# Redesigning a minibinder against a YubB ferredoxin-like domain

Target, from a Bacteroidota YubB ferredoxin-like domain-containing protein: MANWCSNMVVFEGKPEAITAIQEVFQMMKNKEETSEQGQLPDFITEDNGGYFFNIYWNEGDEGVFQYETKWSPNTEAVRLIADRYGVEFTQEYEEMGNGIYGKTIYSEGILHDTALTDEDLEQFHYNEETDHYHFEGEEYESDSEILEMLLTRKLAIL

Starting binder, 67 residues: RRRLEDDPGFREMRREAQRLLEEAEKGEADEEDLEKFEEKFKKAPFFSLRAQRVLFKIFMAVKRILQ

A model of the two together, with the target as the first chain:
């Protein structure tokens, strides 16, 4: 049983490159729907394990994708796509069953990955009696906003 | 800076998604219910990518239960 890591990737570049990437993701989505197997773009011929599953995007969005990967983010596969089309990207990823929460930024040929550590995650806690998360004197229905604030703060000090 | 939890549109969509998840966990939802939610979700006027991420996770959780 795999732990599913959720991913959101935003590509940024020339419009024609973004359109081409949209077509790559559409092809993978079509193939996934018929084969029920994780996908890689056709031009990635080496099995690097970074298969795309459950490929999704909102209508009207271009170059903005959500999908799942097994266990961990597939950053290398995304970088290969970005390099092929000469674009940049951000990739936000999350698998909180194993405490995975982070963001990769690819710009000017350089990957910068920032992830929350166990120490970061100890700054808030779940209260079973209220079914809420406590962080810095406030209560939250879910950890989503807390995690985003922690990551944003961590990015700001770099 | 507005907290995501304070956006009325997001709150309503999340509540709807959570209701669907609860119904799926009880065996009271089917693929038609999932398809109706997906159509609404993919056309929703989202205010931020974070809102989309939160809703996608719930959508995937429902999908896994129904499959």

The target site spans strands (including W4, M8, Q66, E68, E92 and E94), loop residues from N54 to D61, and an acidic stretch from E138 to E148. All structures and binding outcomes here are computer predictions, not measurements. Each trial alters the parent sequence, meaning the best design so far, and is compared with it.

## Trial 1: K63→S

Problem: What follows from shortening this helix 3 lysine to serine?

Solution: The change is predicted to destabilize the complex greatly. K63 hydrogen-bonds to target N54, whereas serine, probably too short to reach, holds no steady contact.

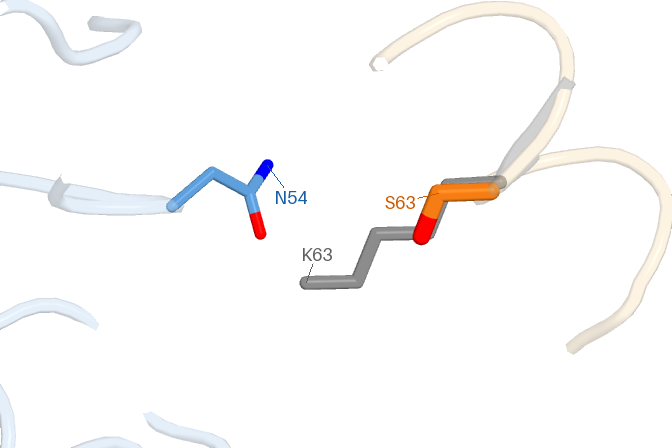
K63→S beside target N54, with the old side chain gray, the new one orange and the target blue. Throughout, dashed lines are the polar contacts of just the one model drawn; the text follows the consensus of the predictions, so the two can differ.

## Trial 2: R50→T

Problem: How does threonine compare with arginine here in helix 3?

Solution: It is favored by the calculation and joins the parent sequence. R50 forms a salt bridge with target E145 and touches target E148; T50 trades the bridge for a hydrogen bond to E148. Binder R53 also gains a hydrogen bond to target Y101, so the smaller residue may help its neighbor settle.

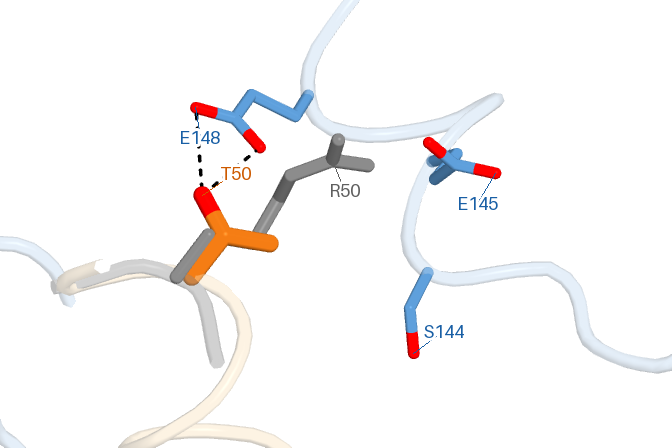
R50→T with target S144, E145 and E148.

## Trial 3: R53→Y

Problem: What happens when this helix 3 arginine becomes aromatic?

Solution: The predicted loss is large. R53 lies against target M8, pairs with target E92 and E94, and hydrogen-bonds to target Y101. The variant cannot be placed reliably, plausibly because tyrosine offers those acids no positive charge.

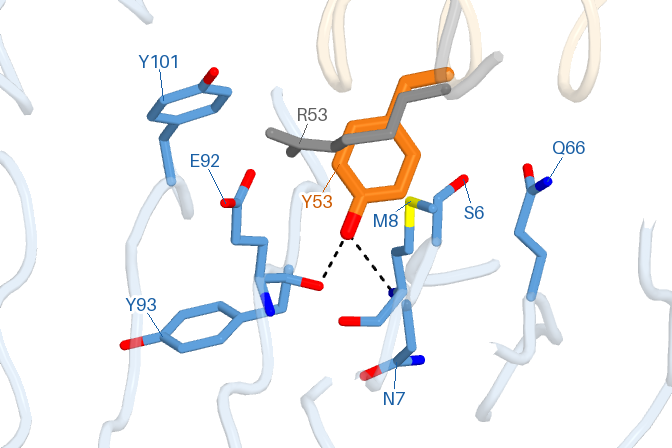
R53→Y among target residues including M8, E92 and Y101.

## Trial 4: E5→W

Problem: What does tryptophan do in the binder's N-terminal loop?

Solution: Predicted stability is about unchanged, so E5 stays. The glutamate contacts target Y140, E141 and S142 but sits near like charges. Tryptophan instead rests against target S144, E145 and E148, while binder R3 loses its hold on target E138 to Y140. These shifts may cancel.

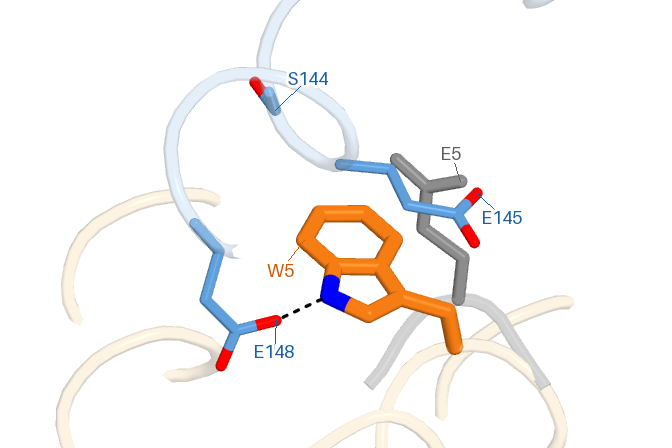
E5→W near target S144, E145 and E148, with the old binder overlaid on the new pose.

## Trial 5: R11→E, R53→V, F56→E

Problem: How do one change in helix 1 and two in helix 3 fare together?

Solution: The calculation strongly disfavors them. In the parent sequence, R11 pairs with target E141, R53 with target E92 and E94, and F56 covers target Y56 and Q66 to E68. No dependable arrangement emerges for the variant. Added negative charge probably suits this acidic site poorly, though no single change can be blamed.

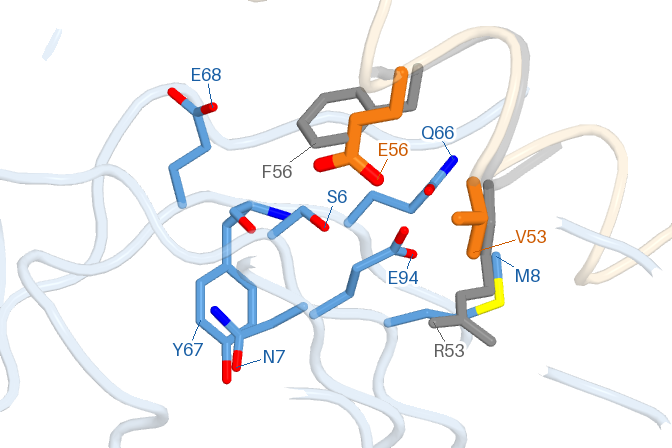
F56→E and R53→V on the earlier pose, near target M8, Q66, E68 and E94.

## Trial 6: F41→D, V54→N, R64→A

Problem: What comes of these changes across helices 2 and 3?

Solution: A large predicted loss results, and the binder's placement becomes uncertain. F41 had lain against target Y56, R64 had touched target W4 and paired with target E68, and V54 had only grazed target S144. Losing the ring or the salt bridge could matter, but their effects are not separated.

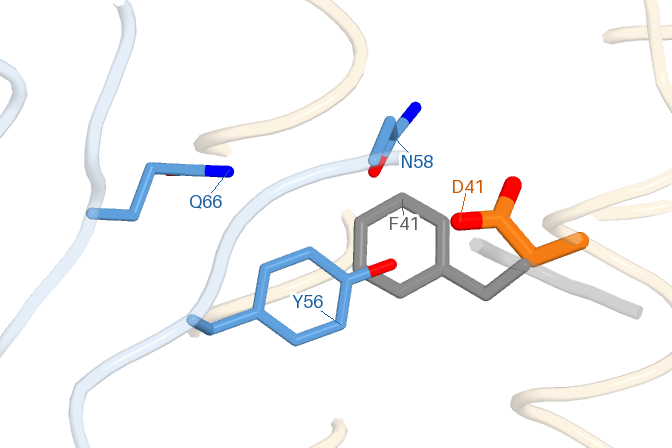
F41→D on the earlier pose, with target Y56, N58 and Q66.

## Trial 7: R11→Y

Problem: How is tyrosine received at this helix 1 position?

Solution: It is heavily disfavored by the calculation. R11 forms a salt bridge with target E141 that neutral tyrosine cannot replace. Charge may be the reason, although the variant's structure is too uncertain to tell.

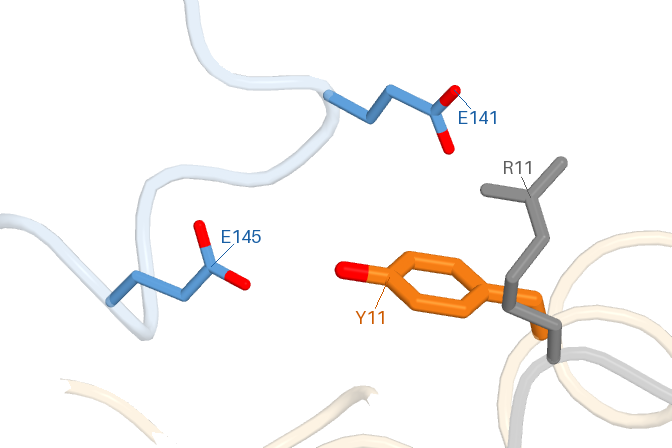
R11→Y with target E141 and E145.

## Trial 8: Q18→K, Q52→K, A61→G

Problem: What do lysines in helices 1 and 3, plus a helix 3 glycine, do?

Solution: They are predicted to stabilize the complex, and all three are carried forward. Q18 has no steady partner, whereas K18 pairs with target E141. K52 keeps the backbone hydrogen bond to target Q66, adding contact with target N58 and a salt bridge to target D61. Position 61 makes no lasting contact either way. Charge matching is a likely explanation, but the credit belongs to the set.

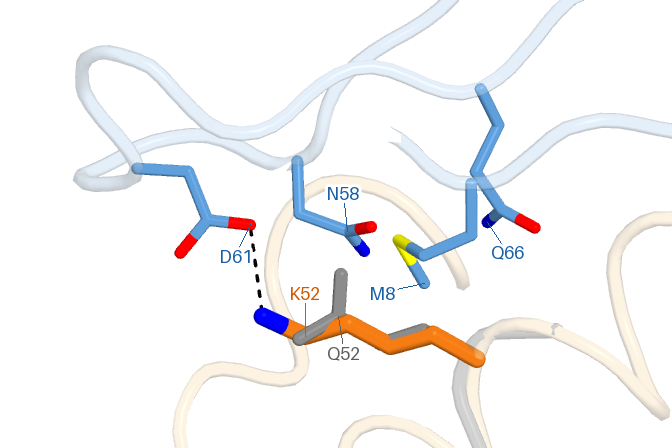
Q52→K with target M8, N58, D61 and Q66.

## Trial 9: R1→S, K42→N, R53→K

Problem: What if basic residues change in the N-terminal loop, helix 2 and helix 3?

Solution: The calculation is essentially indifferent, and the parent sequence stands. S1 drops the salt bridge to target E138. N42, like K42, engages target Y56 and E59. K53 still pairs with target E92 and exchanges target E94 for E148, consistent with positive charge being what position 53 needs.

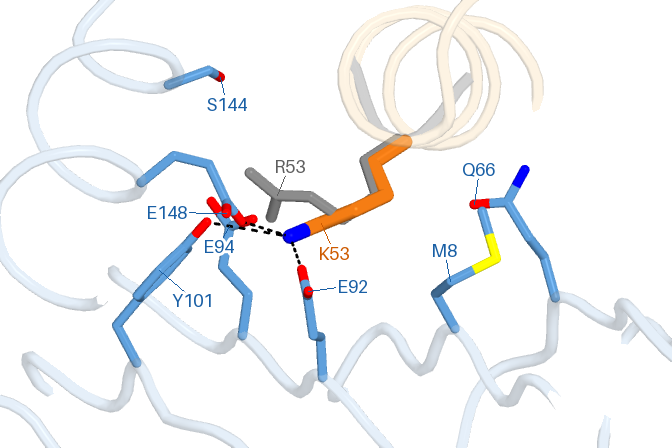
R53→K among target M8, E92, E94, Y101 and E148.

## Trial 10: R3→V

Problem: How does valine compare with this loop arginine?

Solution: There is no clear predicted gain or loss, so R3 remains. Its contacts with target E138 to Y140 give way to a backbone hydrogen bond with target E145. Binder R2 takes over at target E138 and E139, which may compensate.

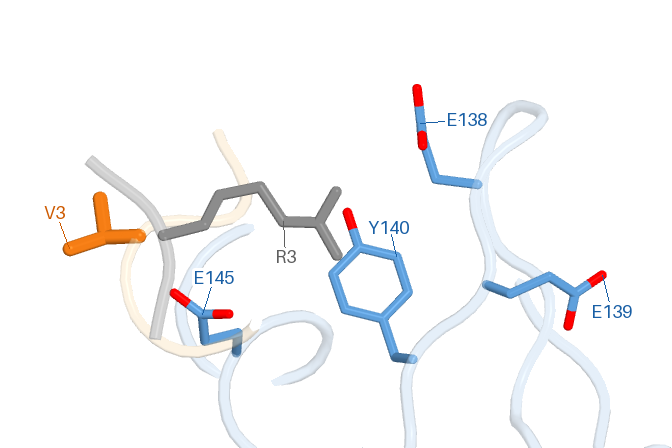
R3→V with target E138, E139, Y140 and E145.

## Trial 11: R3→Y, L4→Q, E5→R

Problem: What follows from rewriting three consecutive loop residues?

Solution: Predicted stability stays about level, and none is kept. Y3 loses the arginine's contacts, Q4 touches target E145 without the former backbone hydrogen bond, and R5 removes a like charge but finds no steady partner. Binder R14 gains a salt bridge to target E145 as K18 loses its own, suggesting an adaptable region.

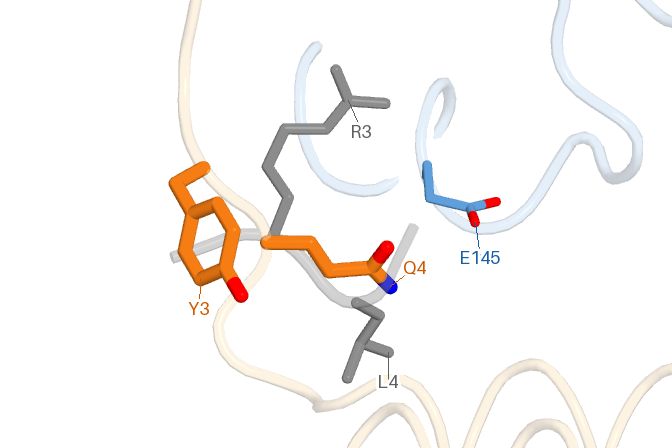
R3→Y and L4→Q near target E145, with the old binder overlaid on the new pose.

## Trial 12: F56→L

Problem: What happens when leucine replaces this helix 3 phenylalanine?

Solution: The complex is predicted to be sharply destabilized. F56 spans target Y56, Q66, Y67 and E68, and with leucine no trustworthy placement is found. Hydrophobicity alone seems insufficient; the broad, flat ring probably matters.

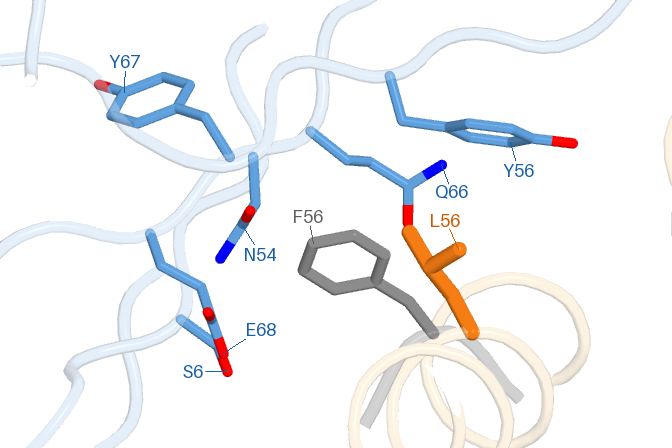
F56→L with target Y56, Q66, Y67 and E68.

## Trial 13: E38→W

Problem: How does tryptophan fare at this helix 2 position?

Solution: It brings a large predicted loss. Both residues touch target Y56, but with tryptophan, binder F59 loses contact with that tyrosine and binder K42 loses its backbone hydrogen bond to it. The bulky ring may disturb an already well-surrounded residue.

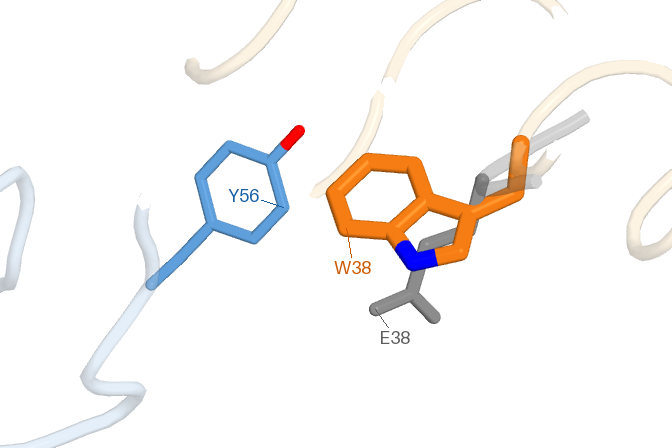
E38→W beside target Y56.

## Trial 14: R3→E, E5→A, F56→L

Problem: What if two loop changes accompany the helix 3 leucine?

Solution: The combination is strongly disfavored by the calculation, with no reliable bound arrangement. It removes a like charge near target E145, but also the arginine that pairs with target E138. F56→L was very costly alone and may suffice as an explanation.

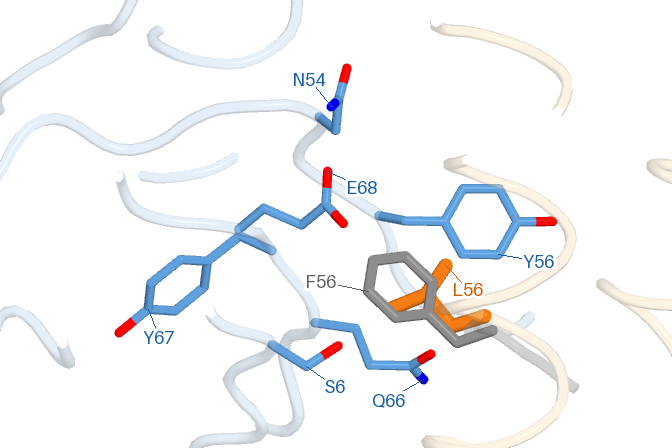
F56→L among target residues including N54, Y56 and E68.

## Trial 15: R1→S, K42→Q, T50→V

Problem: How do these loop, helix 2 and helix 3 changes combine?

Solution: They are predicted to destabilize the complex. S1 gives up target E138, Q42 preserves the backbone bonds to target Y56 and E59, and V50 touches target E148 without threonine's hydrogen bond. Since trial 9 tolerated changes at 1 and 42, the missing hydroxyl is a suspect, though it is not isolated.

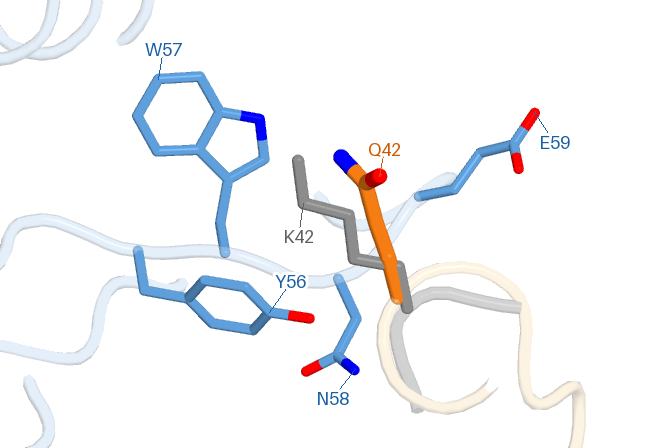
K42→Q with target Y56, W57, N58 and E59.

## Trial 16: K42→L

Problem: What does a hydrophobic residue do here in helix 2?

Solution: The prediction hardly moves, and K42 is retained. Like lysine, leucine touches target Y56 and makes a backbone-to-backbone hydrogen bond with target E59, suggesting that the main chain matters more than charge here.

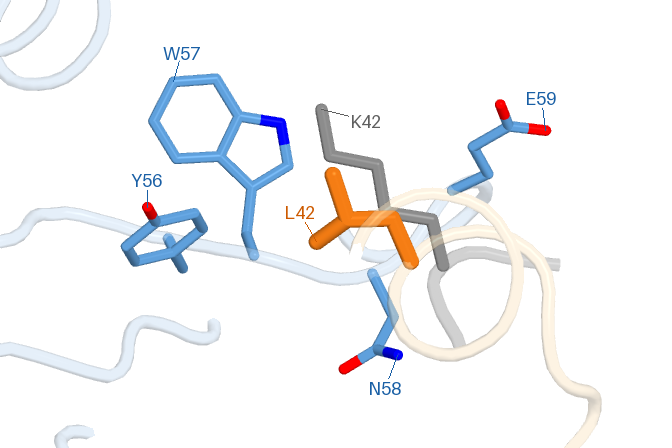
K42→L with target Y56, W57, N58 and E59.

## What this target wants

The best design carries Q18→K, R50→T, Q52→K and A61→G: RRRLEDDPGFREMRREAKRLLEEAEKGEADEEDLEKFEEKFKKAPFFSLTAKRVLFKIFMGVKRILQ

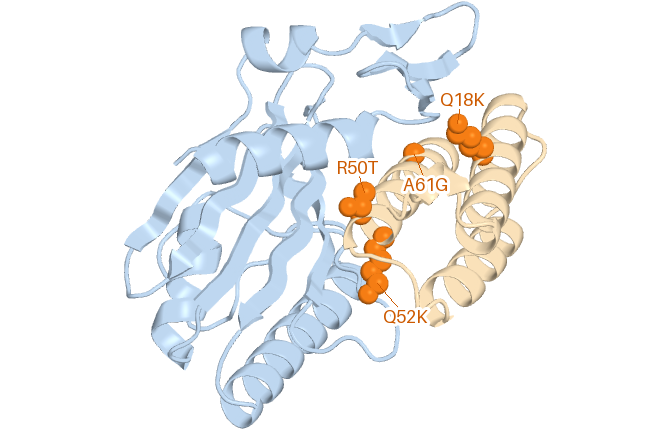
The final complex, with the target pale blue, the binder pale orange and changed side chains as orange spheres.

The predictions favor an interface centered on binder helix 3: phenylalanine at 56 against the target's strands, a positive residue at 53 near target E92, and lysine at 63 reaching target N54. At 50 they prefer threonine, bonded to target E148, over arginine, so even this acidic site does not reward positive charge everywhere.

Around that core, they favor keeping binder R11 and, on evidence from grouped changes only, K18, F41, K52 and R64. The binder's N-terminal loop and position 42 appear tolerant. The calculations argue against shortening K63, removing the charge at 53, losing the ring at 56, or placing tryptophan at 38 beside target Y56.